A helical surface that mixes exposed hydrophobic side chains with histidines and charged groups poses a chemical problem: a binder has to cover the nonpolar patches while compensating polar groups for the water they lose. Here that surface belonged to a DUF1641 domain-containing protein from Aeromonas, and the binder was an 89-residue minibinder. All structures and binding effects below were computed, not measured.

Target sequence: MNSHIKTKLAQVDALASALHHTCFRNVELLDSQLLIDLLNPLADLIDELEEMCTGTELAAMTQRNSRYLAAMLKVIAGNQSMVEPCMMADLLIPILTSLDAVEVQIRQVNVMGSGARQELHS

Starting binder: MSSESSKYFLKKIADEFIKSFVEDFTGPKAKLRLKMASKESFEREIKKFLKYAVFMYEENKSPESKEELLKNLEFAKKLIELFEEVKAE

This is the structural model for those sequences.
């Protein structure tokens, strides 16, 4: 069961990281419609991850990610035809940080379940 | 899609990220990119670069992959130093 969540998490993290890198490496303004077209698949994957996490301790965090990305898309669509790439990179950081937290929590459950990490505070 | 196929694609993504990162930060716009970047975005990029560098070693575990990991660690160290220099200007 957790293996399906881990796989989806890896997909979401890889895409979000690629988008962050694309924005981070650019020095020229980015077309807002291009950004919307790239962010929509990320939003779909984040929504899928949220659905998988329904009823788990991860539900609140993943729901927050879905809401945040929806709000980001509205702001981009409503404000500018061109977007500053370093601003976009910074706006993606909360998603990337949240995905890191989800991964840590899944690892902690696995480690505690195995008993191999008895030196860690349980 | 199988877990082996997923790892294959992750290895390709990690490899491309590492190559792009090194190319960008050894090229002529490196300092401009660092000047424009927030500290938080730079730290995120370094973290991902190192995570992918470790991932590539763990998937191969050869003496050659260990040498590549050490090169990437040294590159990251030098880039962090350059970032601090650029931000102090």

## Position 41

The first mutant carried Ser41→Met in binder helix 3, where the serine hydrogen-bonded to target His20 and Asp90 and lay against Phe24. It was predicted to bind far more weakly than the starting design. No reliable complex emerged, suggesting that methionine was too bulky or too nonpolar for this spot.

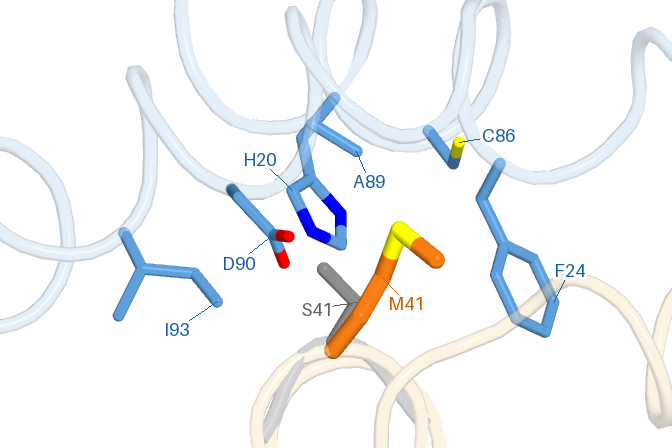
Ser41→Met, with the old side chain gray, the new one orange, and target residues including His20, Phe24 and Asp90 blue. Only one of the repeated predictions is pictured each time, with dashes for its possible hydrogen bonds; the text counts only contacts that most of the models share.

## Positions 32 and 43

Leu32→Glu changed a residue touching target Val27, and Glu43→Lys one with no stable partner. For predicted binding, the pair was about neutral and was not kept. Glu32 still touched the valine, perhaps through its methylene groups, and Lys43 remained unengaged.

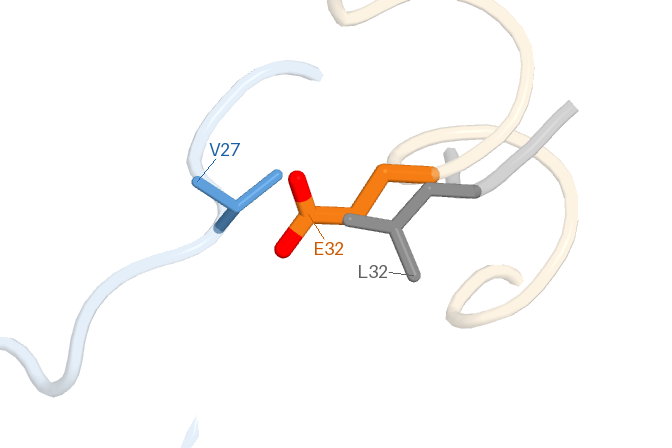
Leu32→Glu beside target Val27.

## Positions 17 and 45

Phe17→His replaced a ring resting on target His21. Glu45→Met replaced a residue that hydrogen-bonded to target His20 and His21 and contacted Phe24. Together they produced a loss in modelled binding. Both new side chains preserved the packing, but the glutamate's hydrogen bonds vanished, as did the bond from binder Ser20 to target His21. Unsatisfied histidines were a plausible cost.

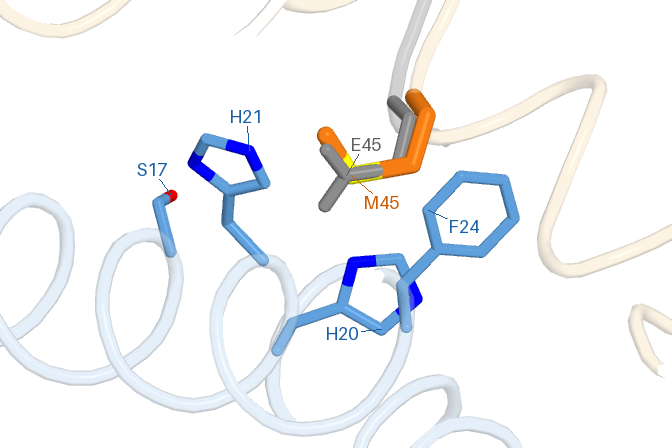
Glu45→Met with target Ser17, His20, His21 and Phe24.

## Positions 40 and 45

Glu45→Met again removed the histidines' partner, now alongside Glu40→Val at a residue that grazed target Ile93. This mutant was computed to bind more weakly than the starting design. Val40 settled against the isoleucine, but Met45 made no hydrogen bonds, binder Ser20 and Phe21 lost target His21, and binder Lys47 lost target Asp100. Because this and the previous mutant shared Met45, it was the likely culprit, though never tested alone.

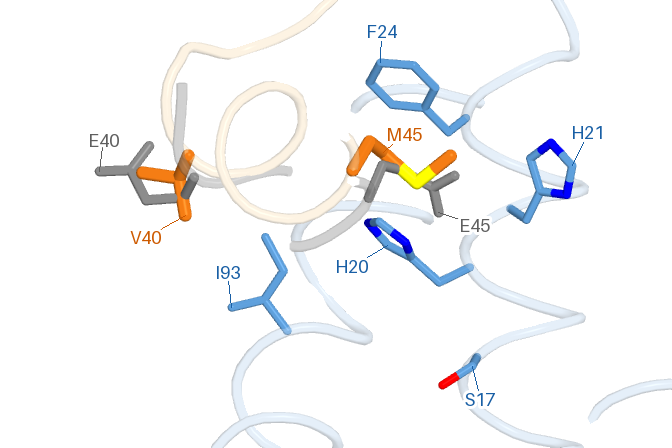
Glu45→Met and Glu40→Val with target His20, His21, Phe24 and Ile93.

## Positions 44 and 48

Arg44→Met and Lys48→Arg lay a turn apart on helix 3. Arg44 touched target His20 and Leu96, hydrogen-bonded to Thr97 and paired with Asp100, while Lys48 bonded to target Asp13 and Ser17. The combination was beneficial for predicted binding and became the best design so far.

Met44 retained the packing but gave up the polar bonds. Arg48 kept the lysine's partners, took over the salt bridge to target Asp100, and engaged Leu96 through packing and a backbone hydrogen bond. Binder Lys51 also gained a salt bridge to target Asp13. Arginine's broad guanidinium group probably helped span the target helices, although neither mutation was isolated.

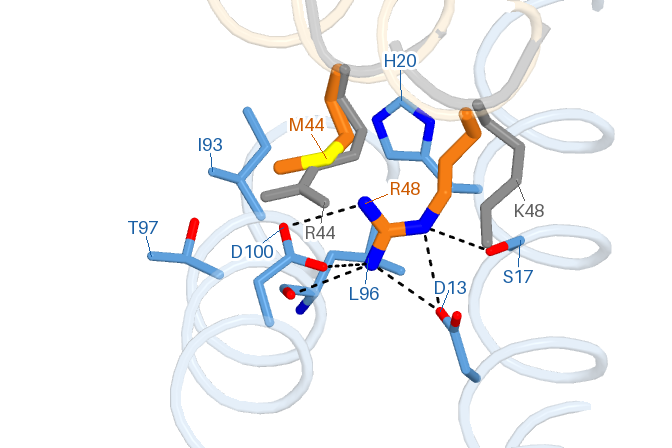
Lys48→Arg and Arg44→Met with target Asp13, Ser17, His20, Leu96 and Asp100.

## Positions 6 and 36

Ser6→Leu altered a helix 1 residue that only brushed target Thr7, and Met36→Lys a helix 2 residue against target Val27. They produced a gain in predicted binding, and both were carried forward. Leu6 covered target Thr7 and Ala10, while Lys36 bonded to the backbone of target Val27 and formed a salt bridge with Glu84. The added nonpolar burial, the polar bonds, or both could have helped.

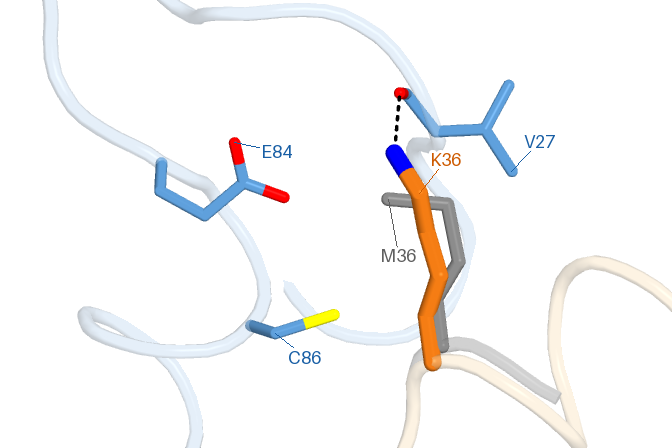
Met36→Lys with target Val27, Glu84 and Cys86.

## Position 29

Lys29→Met changed another helix 2 residue touching target Val27. The mutant was predicted to bind more weakly than the best design so far. Met29 kept that contact and binder Tyr52 gained a hydrogen bond to target Ser17, so the contacts did not explain the decline.

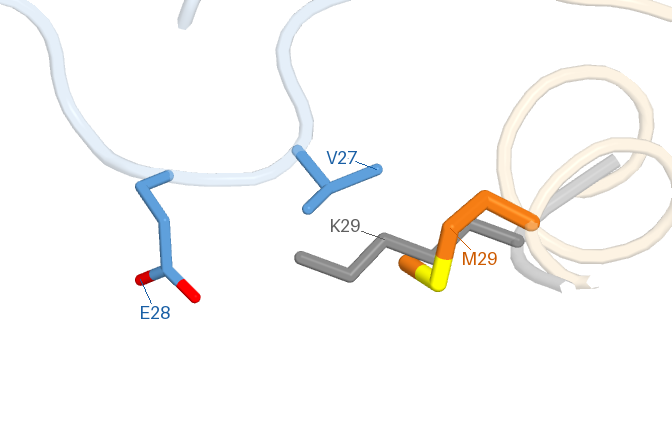
Lys29→Met near target Val27 and Glu28.

## Positions 33 and 41

Arg33→Ser removed a side chain that lay along target Arg25 and bonded to its backbone despite their like charges. Ser41→Lys replaced the serine linking target His20 and Asp90. The pair was severely detrimental to modelled binding, and the binder could not be placed with confidence. Crowding at position 41 would fit the earlier methionine result, though losing Arg33 may have contributed.

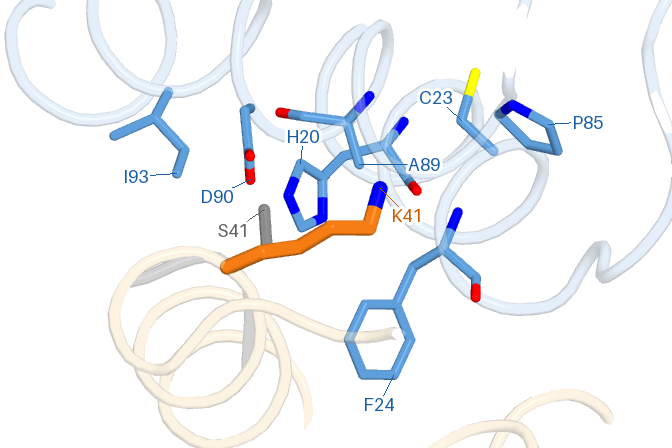
Ser41→Lys, laid onto the earlier design's pose, with target His20, Phe24 and Asp90.

## Positions 24 and 33

Asp24→Gln and Arg33→Asp both changed partners of target Arg25; the aspartate formed a salt bridge with it and also hydrogen-bonded to target His21. The mutations produced a large loss in computed binding. Gln24 merely rested against target Phe24 and Arg25, Asp33 found no lasting partner, and helix 2 lost contacts with target Val27. Placing an opposite charge at position 33 apparently could not replace the specific bonds removed.

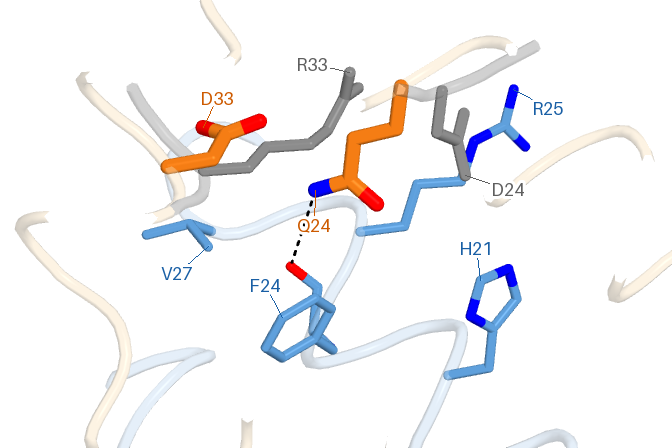
Asp24→Gln and Arg33→Asp with target His21, Phe24, Arg25 and Val27.

## Positions 17 and 33

Phe17→Tyr added a hydroxyl to the ring on target His21, and Arg33→Tyr replaced the backbone partner of target Arg25. Predicted binding was far weaker than for the best design so far. Both tyrosines preserved those contacts and added packing, but binder Ile13, Ser20 and Ser41 lost their links to target Ala14, His21 and His20, respectively. Accommodating the new rings may have shifted the wider interface.

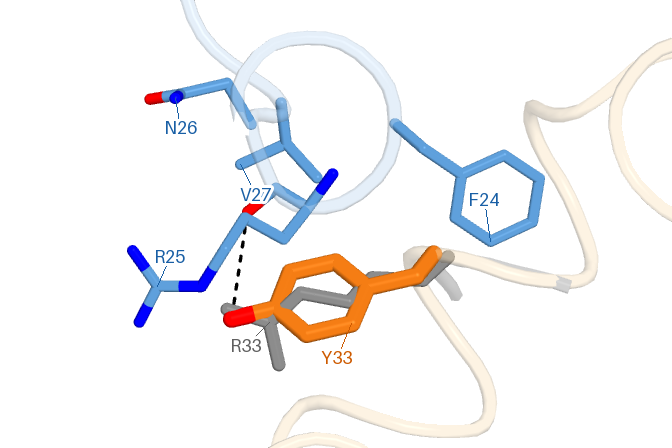
Arg33→Tyr with target Phe24, Arg25, Asn26 and Val27.

## Positions 47 and 51

Lys47→Met replaced a salt-bridge partner of target Asp100, and Lys51→His a partner of target Asp13 and Glu103. For predicted binding, this was strongly detrimental. Neither replacement held a steady contact, and binder Arg48 lost its hold on target Leu96. This acidic patch seemed to need long, positive side chains.

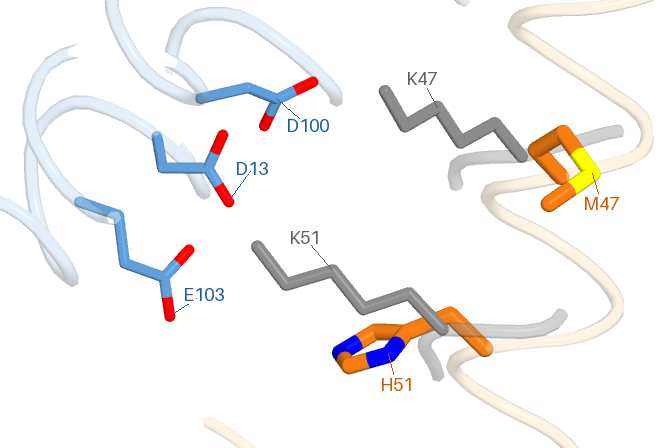
Lys51→His and Lys47→Met with target Asp13, Asp100 and Glu103.

## Positions 38 and 42

Ser38→Ala deleted a loop hydroxyl bonded to target Asp90, and Phe42→Ile removed a ring touching target Phe24. Introduced into the best design so far, they caused a steep fall in predicted binding. No dependable binding arrangement was found, so the blame could lie with the missing hydrogen bond, the aromatic contact, or both.

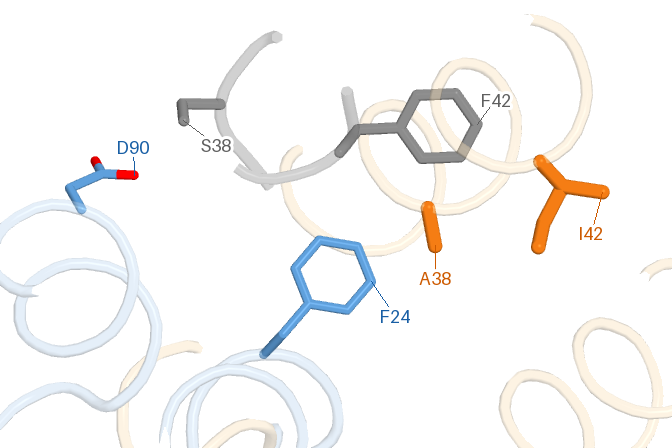
Phe42→Ile and Ser38→Ala, laid onto the earlier design's pose, with target Phe24 and Asp90.

## Position 13

Ile13→Val trimmed one carbon from a helix 1 side chain facing target Ala14. This mutant was predicted to bind more strongly and became the best design so far. Val13 still met the alanine, and binder Phe9 now reached target Gln11, perhaps because the smaller residue let the helix sit closer.

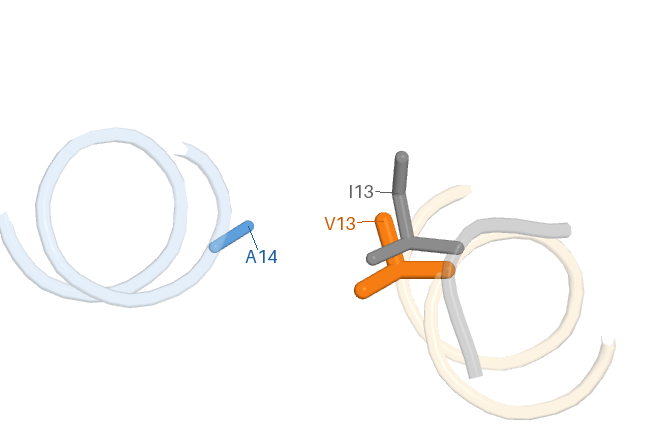
Ile13→Val opposite target Ala14.

## Position 40

Glu40→Arg revisited the residue skimming target Ile93. The mutation was roughly neutral for computed binding and was not retained. Arg40 leaned on the isoleucine, but the tolerance of a charge reversal suggested a peripheral position.

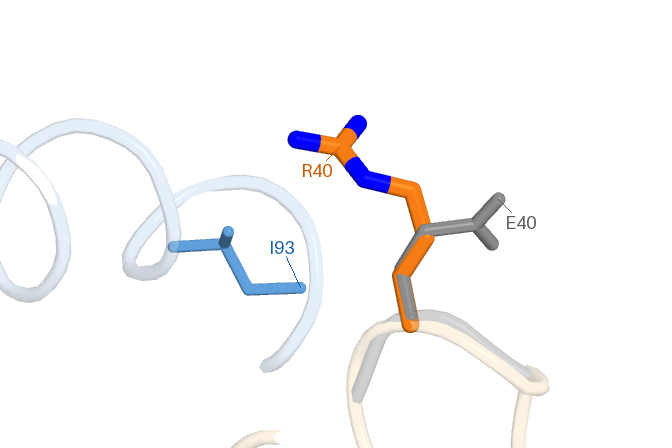
Glu40→Arg beside target Ile93.

## Positions 33 and 41 revisited

Arg33→Gln and Ser41→Tyr replaced the arginine bonded to the backbone of target Arg25 and the serine bonded to target His20 and Asp90. They produced a large predicted loss, with no trustworthy model of the complex. Methionine, lysine and tyrosine differ in chemistry but all exceed serine in size, pointing to limited room at position 41.

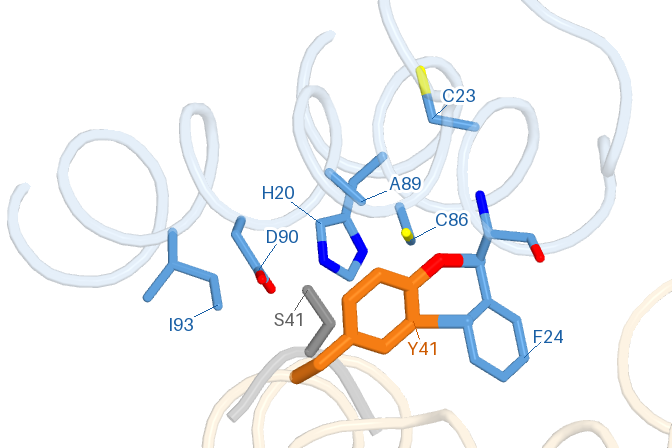
Ser41→Tyr with target His20, Phe24, Asp90 and Ile93.

## Position 56

Met56→Tyr changed a helix 3 residue with no persistent target contact. The mutant was modelled as binding more weakly than the best design so far. Tyr56 made no steady contact either, leaving the result unexplained.

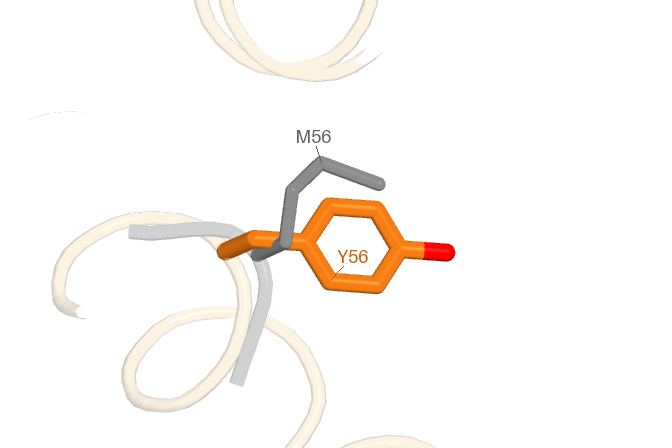
Met56→Tyr, with no target residue close enough to draw.

## Positions 9 and 38

Phe9→Ser removed a ring lying over target Gln11 and Ala14, and Ser38→Arg replaced a hydrogen-bond partner of target Asp90. The pair was highly detrimental to predicted binding. Arg38 formed a salt bridge with that aspartate, but Ser9 was disengaged, and binder Met1, Val13 and Ser20 lost their target contacts. A loosened helix 1 plausibly outweighed the new bridge, though the arginine itself may have disturbed the fit.

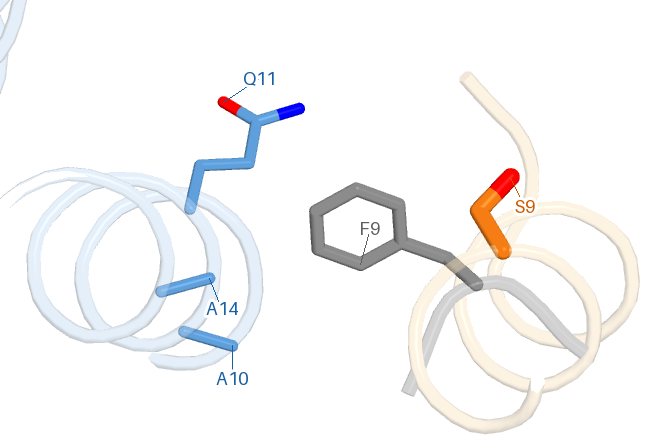
Phe9→Ser with target Ala10, Gln11 and Ala14.

## The resulting design

The overall best design combined Ser6→Leu, Ile13→Val, Met36→Lys, Arg44→Met and Lys48→Arg. It was predicted to bind far better than the start, with a confidently modelled interface, although the bridge from binder Lys36 to target Glu84 did not persist.

Final binder: MSSESLKYFLKKVADEFIKSFVEDFTGPKAKLRLKKASKESFEMEIKRFLKYAVFMYEENKSPESKEELLKNLEFAKKLIELFEEVKAE

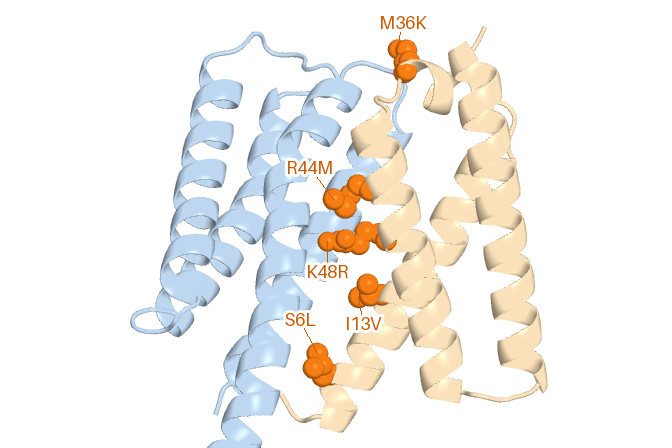
The whole final complex, with the target pale blue, the binder pale orange, and side chains that differ from the start as orange spheres.

## What the target wanted

The predictions favored a polar center, with small hydrogen-bonding serines at binder positions 38 and 41 facing target Asp90, and binder Ser20, Ser41 and Glu45 satisfying the target histidines. Around it, binder phenylalanines 17, 21, 25 and 42 covered target His21 and Phe24. Long cations at 47, 48 and 51 matched target Asp13, Asp100 and Glu103, while nonpolar methionine served at 44. Binder Asp24 and Arg33 held target Arg25, and binder Lys36 reached the backbone of target Val27. On helix 1, the preferred hydrophobic set was Leu6, Phe9 and the compact Val13.

The predictions argued most clearly against bulk at position 41. They also disfavored mutants that removed Glu45, Arg33, Ser38 or the lysines facing the acidic patch, although these were changed only in paired mutations. An added local contact was no guarantee of better predicted binding, especially when the hydrogen bonds to the target histidines were lost along the way.